Computed redesign of a minibinder against NADH-quinone oxidoreductase subunit E

The surface that the binder covers is a largely nonpolar patch formed by target helices and the loops beside them, with charged residues around its rim. The target is bacterial NADH-quinone oxidoreductase subunit E, a component of respiratory complex I. Every structure and every binding effect described here is a computed prediction; nothing is measured.

Target sequence: MAVEFSPEARQKFEKIVARYPKKDGAMLPVLYLAQREFGYLSTEAIEYVAKIMELPAARVYGVVTFYTMLNMKPIGRHHIQVCRTLPCALVGAERIAASIKKKLGIGTGETTADGRFTLSEVECLASCGSGPMMQVNDDYYEDLTEEKVDKILERLK

Starting binder sequence: GDDDFSDEELDRFERRIFRKAVREFRRNARRGSRHVDEEMAEFFEYFVENLGAQDEFDELLFN

The center of the patch consists of target residues Ile16, Leu28, Pro29, Tyr32 and Leu33, continued by Phe66, Tyr67 and Met69. Target Lys12, Lys15, Arg19, Arg36 and Arg59 supply positive charge around it, and target Asp24 and Asp138 supply negative charge. The binder is a 63-residue minibinder that meets this surface with two helices. Phe13 and Ile17 of its first helix and Phe43 of its second cover the nonpolar center, while Asp11, Glu14, Lys20 and Glu39 form salt bridges at the edges. Each round below mutates the binder only and is compared with the parent sequence, the best design up to that point.

Round 1 combines R27L in the first helix with E39N in the second. In the parent sequence, Arg27 lies against target Glu123 and Leu125, while Glu39 touches target Met27 and Val63 and forms a salt bridge with target Arg59. The double mutant matches the parent sequence in silico, so the parent stays. Leu27 rests on target Glu123 and Cys124, and Asn39 keeps contact with target Arg59 and Val63 but has no charge to pair. The salt bridge probably adds little to predicted binding here, although a gain from R27L could mask its loss.

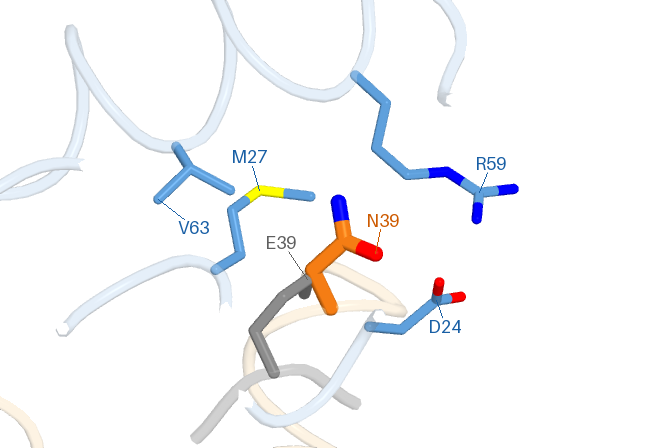
Close-up of E39N, with the old side chain gray, the new one orange and target residues Asp24, Met27, Arg59 and Val63 blue. Throughout, dashed lines are the polar contacts of just the one model drawn; the text follows the consensus of the predictions, so the two can differ.

Round 2 pairs F13M with R30T, both in the first helix. Phe13 sits over the nonpolar center, against target Ile16, Pro29, Tyr32, Leu33 and Arg36; Arg30 only grazes target Leu125. In silico the pair performs level with the parent sequence, which is retained. Met13 reaches just Ile16 and Tyr32 of the target, and Thr30 reaches nothing steadily. Elsewhere, binder Ile17 gains target Met69 and binder Glu42 gains target Asp24. Methionine is also nonpolar, which may be why the narrower contact carries no visible cost.

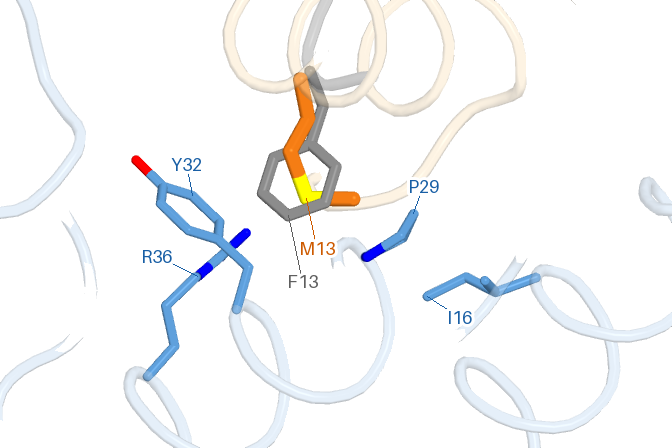
Close-up of F13M, the old binder laid onto the new pose, with target residues Ile16, Pro29, Tyr32 and Arg36.

Round 3 tests K20I and R26K in the first helix. Lys20 touches target Tyr32 and Met69 and forms a salt bridge with target Asp138, whereas Arg26 has only marginal contact with target Leu125 and Ala126. The result equals the parent sequence in silico, and neither mutation is carried forward. Ile20 stays against target Met69 and Asp138, while Lys26 remains marginal. Contact between isoleucine and the nonpolar Met69 may offset the lost charge pair.

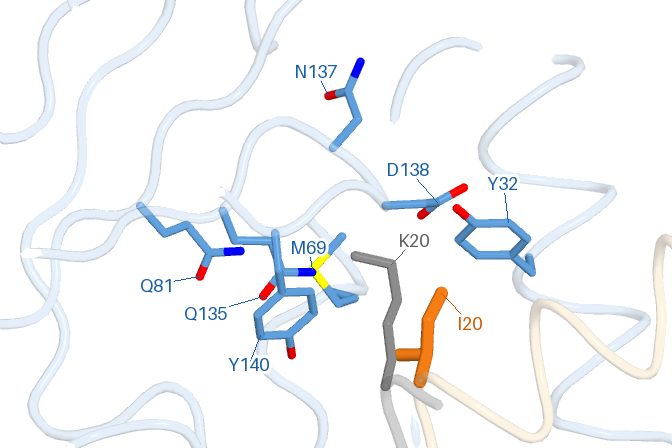
Close-up of K20I, with target residues Tyr32, Met69, Gln81, Gln135, Asn137, Asp138 and Tyr140.

Round 4 introduces R31Q in the first helix and L51Y in the second. Arg31 lightly meets target Glu123, and Leu51 lightly meets target Arg19. This double mutant neither outperforms nor underperforms the parent sequence in silico, so the parent continues. Gln31 now rests on target Cys124, Tyr51 hydrogen-bonds to target Arg19, and binder Arg27 also gains Cys124. These additions lie at the rim, where a new polar contact may simply replace interactions with water.

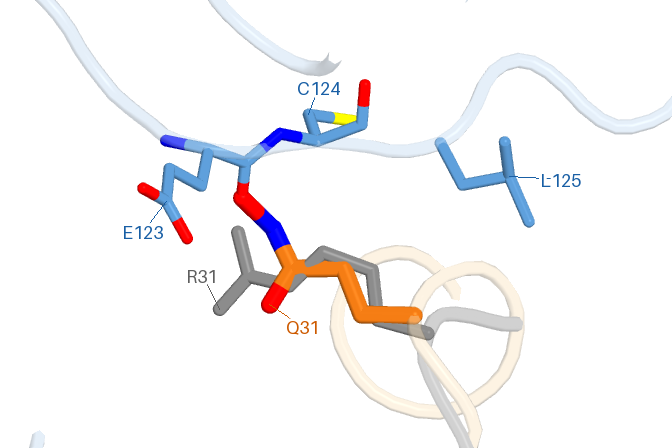
Close-up of R31Q, the old binder laid onto the new pose, with target residues Glu123, Cys124 and Leu125.

Round 5 places D11P and E14A together in the first helix. Both original residues face target Arg19: Asp11 through a salt bridge, Glu14 through a salt bridge and direct contact. Glu14 also touches and hydrogen-bonds to target Tyr20. The double mutant underperforms in silico, and the parent sequence is kept. The predicted placement is too uncertain for new contacts to be read from it. Two acidic partners of Arg19 are gone, and proline tends to disrupt helices; either could contribute, and the round does not separate them.

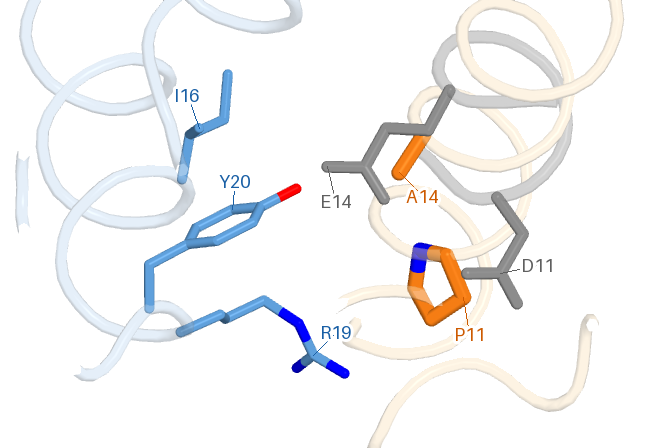
Close-up of E14A and D11P, with target residues Ile16, Arg19 and Tyr20.

Round 6 joins F13Y in the first helix with F47Y in the second. Phe13 covers target Ile16, Pro29, Tyr32, Leu33 and Arg36, while Phe47 has only slight contact with target Tyr20. Predicted performance is unchanged in silico, and the parent sequence remains. The Tyr13 side chain hydrogen-bonds to the backbone of target Pro29 and Leu33 and still lies against Pro29 and Tyr32. Tyr47 has no steady target contact. Tyrosine probably suits position 13 because it keeps the aromatic ring while adding a polar group.

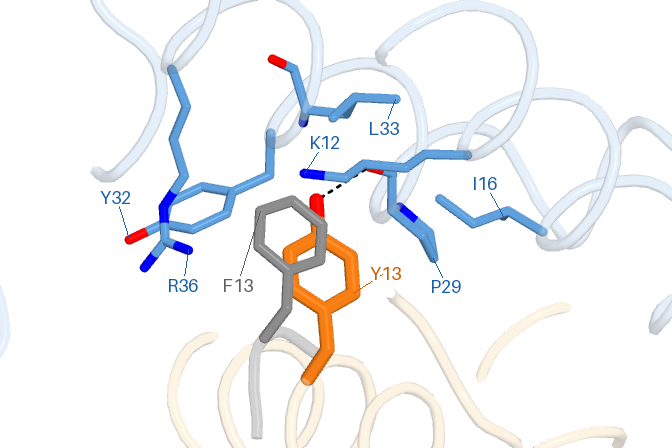
Close-up of F13Y, with target residues Lys12, Ile16, Pro29, Tyr32, Leu33 and Arg36.

Round 7 combines R26T in the first helix with E38Y in the second. Arg26 skims target Leu125 and Ala126, and Glu38 has no steady contact. The pair ties with the parent sequence in silico and is not adopted. Thr26 loses even the slight contact, Tyr38 settles against target Asp24, and binder His35 gains target Phe66. The extra contacts bring no predicted benefit, and nothing in them explains why.

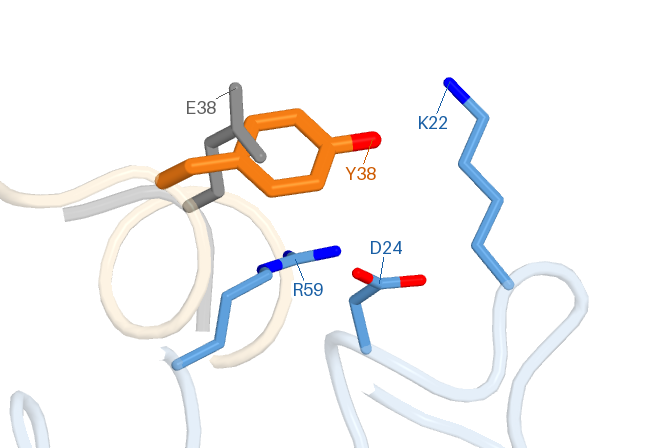
Close-up of E38Y, with target residues Lys22, Asp24 and Arg59.

Round 8 makes M40L in the second helix and N63Q at the end of the chain. Met40 rests on target Tyr67; Asn63 is clear of the target. In silico the outcome is indistinguishable from the parent sequence, which stays in place. Leu40 keeps the Tyr67 contact, Gln63 remains clear, and binder Glu42 gains target Asp24. Swapping one nonpolar side chain for another of similar size plausibly changes little.

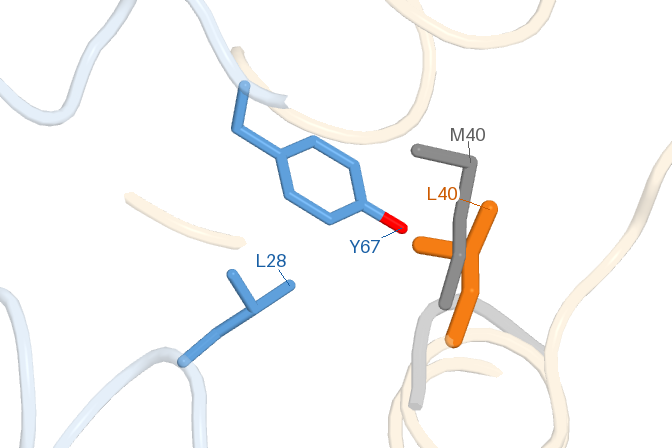
Close-up of M40L, with target residues Leu28 and Tyr67.

Round 9 shortens two side chains of the first helix through I17V and K20T. Ile17 lies on target Leu28, Pro29 and Tyr32, and Lys20 touches target Tyr32 and Met69 and pairs with target Asp138. The double mutant holds even with the parent sequence in silico, so nothing changes in the parent. Val17 preserves all three contacts, Thr20 keeps only Met69, and binder Arg27 gains target Cys124. As with K20I, the loss of the Asp138 salt bridge shows no predicted penalty, which suggests that it is not essential.

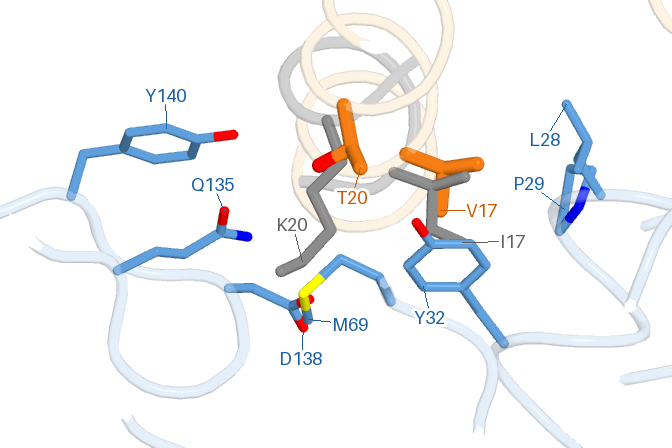
Close-up of K20T and I17V, with target residues Leu28, Pro29, Tyr32, Met69, Gln135, Asp138 and Tyr140.

Round 10 tries F5L in the leading loop with F13W in the first helix. Phe5 makes a hydrogen bond from its backbone to target Lys15, and Phe13 again covers the nonpolar center. The two mutations together perform about as well as the parent sequence in silico and are set aside. Leu5 retains the backbone bond and adds target Lys12, while Trp13 covers target Ile16, Pro29, Tyr32 and Leu33. Binder Arg27 gains target Cys124, and binder Phe43 gains target Gly25. The larger aromatic ring is evidently accommodated, probably because it still meets mostly nonpolar surface.

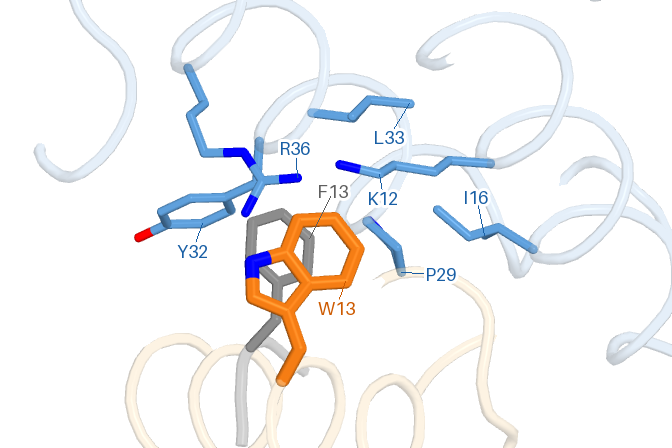
Close-up of F13W, with target residues Lys12, Ile16, Pro29, Tyr32, Leu33 and Arg36.

Round 11 pairs D37T, in the loop between the helices, with M40H in the second helix. Asp37 slightly touches target Tyr67, and Met40 lies against the same tyrosine. This pair outperforms the parent sequence in silico, and both mutations are carried forward. His40 touches target Phe66 and Tyr67 and hydrogen-bonds to Tyr67; Thr37 has no steady contact, and binder Asp4 forms a salt bridge with target Lys12. Histidine's combination of aromatic and polar character may suit this spot, but the contribution of D37T is not isolated.

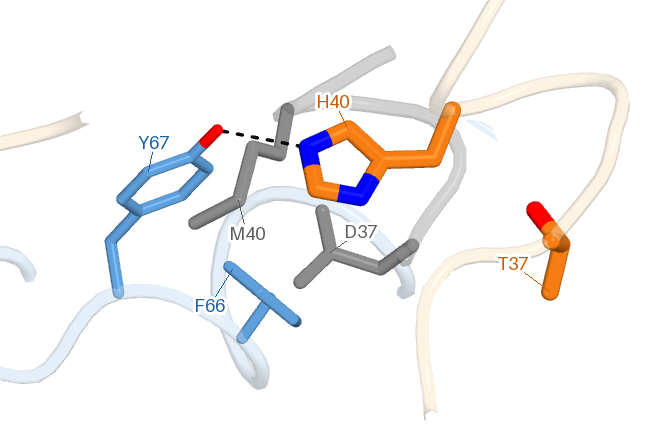
Close-up of M40H and D37T, the old binder laid onto the new pose, with target residues Phe66 and Tyr67.

Round 12 returns to F13Y, now with N50G in the second helix. In the new parent sequence, Phe13 lies against target Pro29 and Tyr32; the Asn50 side chain hydrogen-bonds to the backbone of target Arg19 and touches target Tyr20. The double mutant outperforms its parent in silico, so Tyr13 and Gly50 are retained. Tyr13 adds hydrogen bonds to the backbone of target Pro29 and Leu33, while Gly50 makes only slight contacts. Binder Glu39 regains its salt bridge with target Arg59, but binder Asp7 loses one with target Arg19. The new Tyr13 bonds may help, though F13Y showed no gain in round 6 and the effect of N50G is not separated.

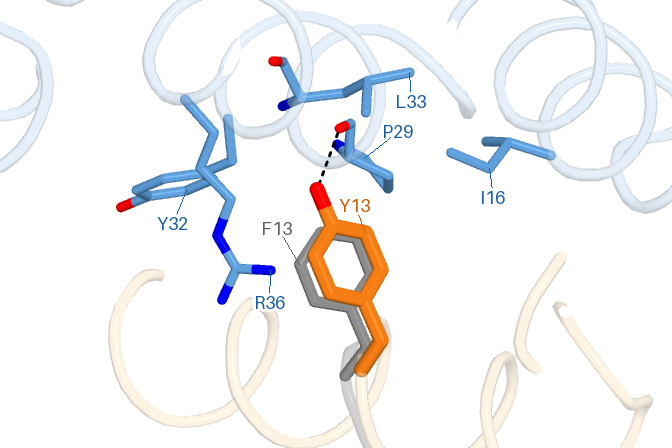
Close-up of F13Y, with target residues Ile16, Pro29, Tyr32, Leu33 and Arg36.

Round 13 tests A29S in the first helix and F47M in the second. Ala29 has no target contact, whereas Phe47 now lies firmly against target Tyr20, Gly25, Leu28 and Pro29. The pair underperforms by a large margin in silico, and the parent sequence is unchanged. Met47 keeps only faint contact with Tyr20, Gly25 and Leu28. Binder Val36 also loses target Phe66, and binder Phe43 loses target Val63. Loss of the aromatic ring at position 47 is a plausible cause, since Ser29 stays away from the target.

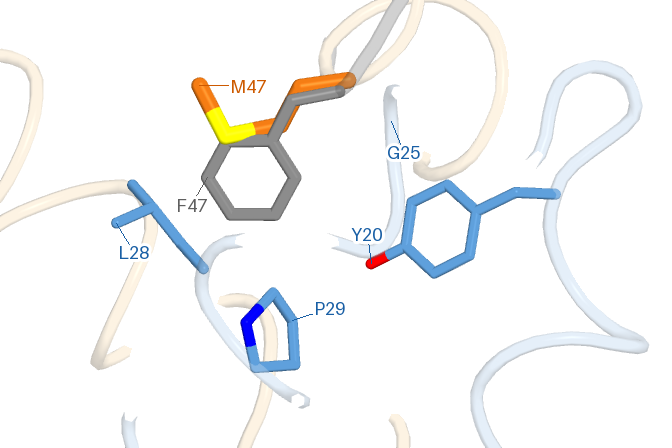
Close-up of F47M, with target residues Tyr20, Gly25, Leu28 and Pro29.

Round 14 combines E24K in the first helix with F43M in the second. Glu24 touches target Tyr67 and Thr68 and hydrogen-bonds to Thr68, including its backbone; Phe43 covers target Met27, Leu28, Val63 and Tyr67. The double mutant outperforms the parent sequence in silico, and both mutations are kept. The Lys24 side chain hydrogen-bonds to the backbone of target Phe66 and rests on that residue, while Met43 holds Met27, Leu28 and Val63. Binder Phe44 gains target Leu28 and Tyr67, even as the Glu39–Arg59 salt bridge disappears again. Methionine probably suits position 43 because it remains nonpolar, but the gain cannot be assigned to either mutation.

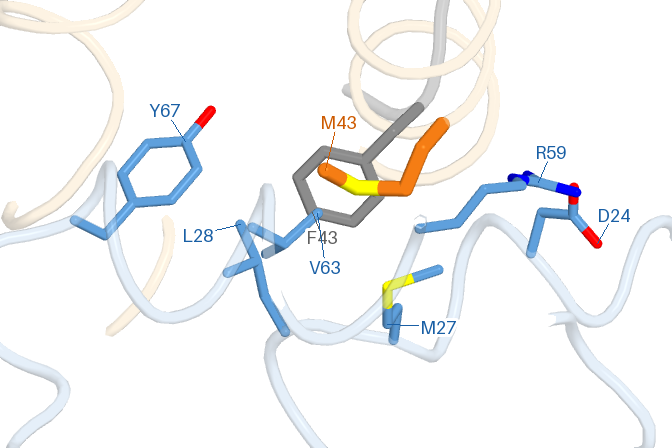
Close-up of F43M, with target residues Asp24, Met27, Leu28, Arg59, Val63 and Tyr67.

Round 15 removes two acidic residues from the leading loop through D3G and D4A. Asp3 has no steady contact, and Asp4 only brushes target Lys12. The result is on a par with the parent sequence in silico, so the aspartates stay. Gly3 slightly touches Lys12 and Ala4 touches nothing; binder Asp7 gains a salt bridge with target Lys15, and binder Tyr13 gains target Arg36. Little contact is at stake at either mutated position, which fits the flat outcome.

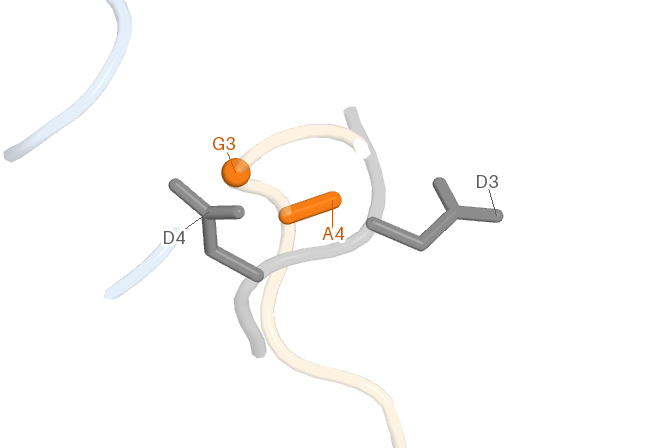
Close-up of D3G and D4A, the old binder laid onto the new pose, with no target residue close enough to be drawn.

Round 16 brings F5Y in the leading loop together with F47M in the second helix. Phe5 lies against target Lys12 and Ile16, and Phe47 covers target Tyr20, Gly25, Leu28 and Pro29. In silico the double mutant underperforms heavily, and the parent sequence continues. Tyr5 keeps only Lys12, and Met47 keeps only Gly25 and Leu28. Binder Leu10 and Glu14 also lose contact with target Arg19. F47M is shared with round 13, which strengthens the inference that an aromatic ring matters there, although F5Y may contribute.

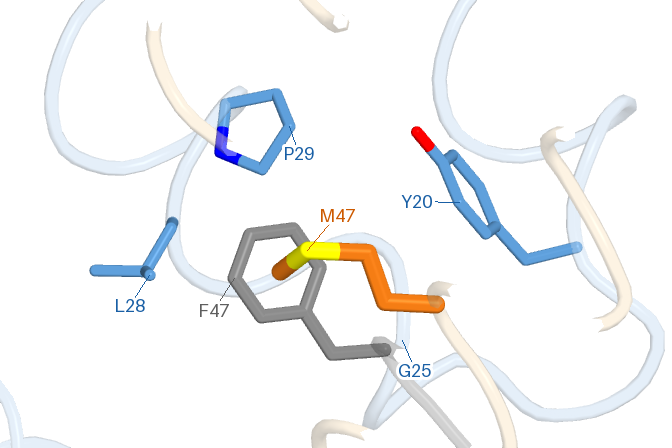
Close-up of F47M, with target residues Tyr20, Gly25, Leu28 and Pro29.

Round 17 joins D7W in the first helix with G50A in the second. Asp7 has a slight contact with target Arg19, and Gly50 has slight contacts with target Arg19 and Tyr20. The combination falls far below the parent sequence in silico and is not adopted. Trp7 finds no steady contact, while Ala50 rests on Tyr20. Binder Glu14 loses Tyr20, Ile17 loses target Met69, and Phe44 loses target Tyr67. The contacts at the mutated positions do not explain so large a drop, and the two effects remain unseparated.

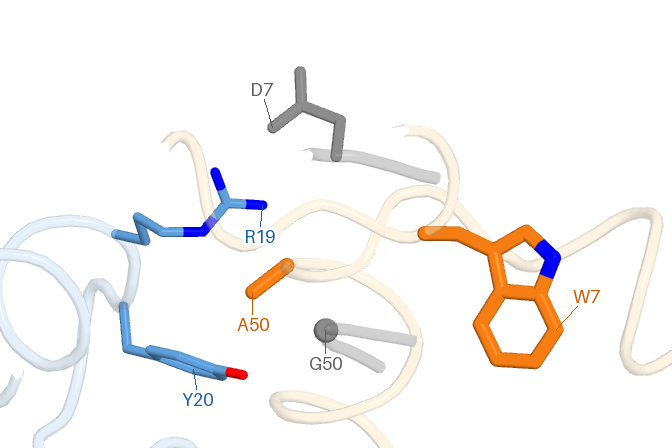
Close-up of G50A and D7W, with target residues Arg19 and Tyr20.

Round 18 makes R19K and F25Y in the first helix. The binder's Arg19 has no steady target contact, and its Phe25 only grazes target Phe66 and Tyr67. The double mutant matches the parent sequence in silico and is not carried forward. Lys19 remains free of the target, and Tyr25 keeps the same slight contacts. Conservative changes at the margin plausibly leave predicted binding intact.

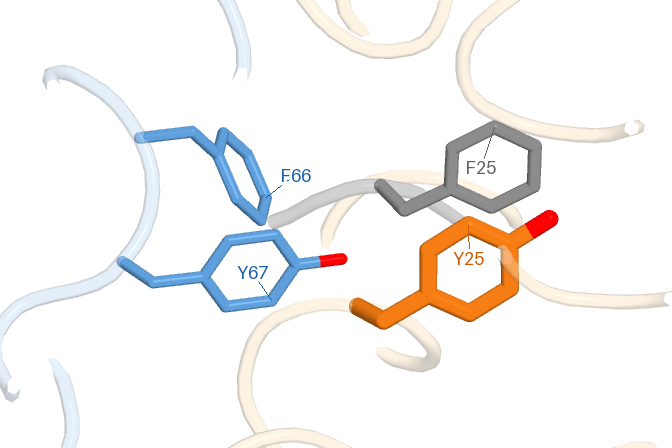
Close-up of F25Y, with target residues Phe66 and Tyr67.

The overall best design is therefore the parent sequence established in round 14, carrying F13Y, E24K, D37T, M40H, F43M and N50G. It far outperforms the starting design in silico, and its predicted interface is confident.

Final binder sequence: GDDDFSDEELDRYERRIFRKAVRKFRRNARRGSRHVTEEHAEMFEYFVEGLGAQDEFDELLFN

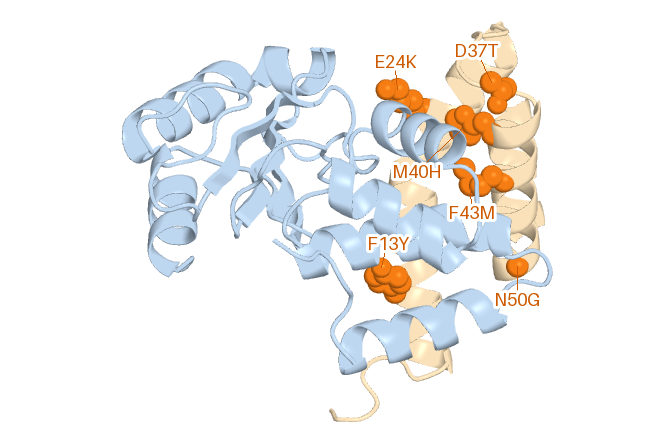
The whole final complex, target pale blue and binder pale orange, with side chains that differ from the start shown as orange spheres.

For this target, the predictions favor a binder with a continuous nonpolar core and selected polar contacts. Binder position 13 accepts phenylalanine, tyrosine, tryptophan and even methionine; tyrosine is the version in the best design, where it covers target Pro29 and Tyr32 and bonds to nearby backbone. Position 17 suits isoleucine or valine, and position 43 suits phenylalanine or methionine. At position 47, phenylalanine is the safer choice once it is packed against target Leu28 and Pro29: both pairs containing F47M underperform greatly, though neither isolates it.

Near target Phe66 and Tyr67, histidine at position 40 and lysine at position 24 both belong to favorable pairs, so their individual value remains uncertain. Near target Arg19, the predictions favor keeping acidic residues at positions 11 and 14 and avoiding the combined proline and alanine changes. Glycine at position 50 belongs to the best design, whereas alanine appears in a poor pair with D7W. Not every salt bridge needs protection: changes at positions 20 and 39 that remove one leave overall predicted performance level. Likewise, added contacts at the rim do not reliably improve a design.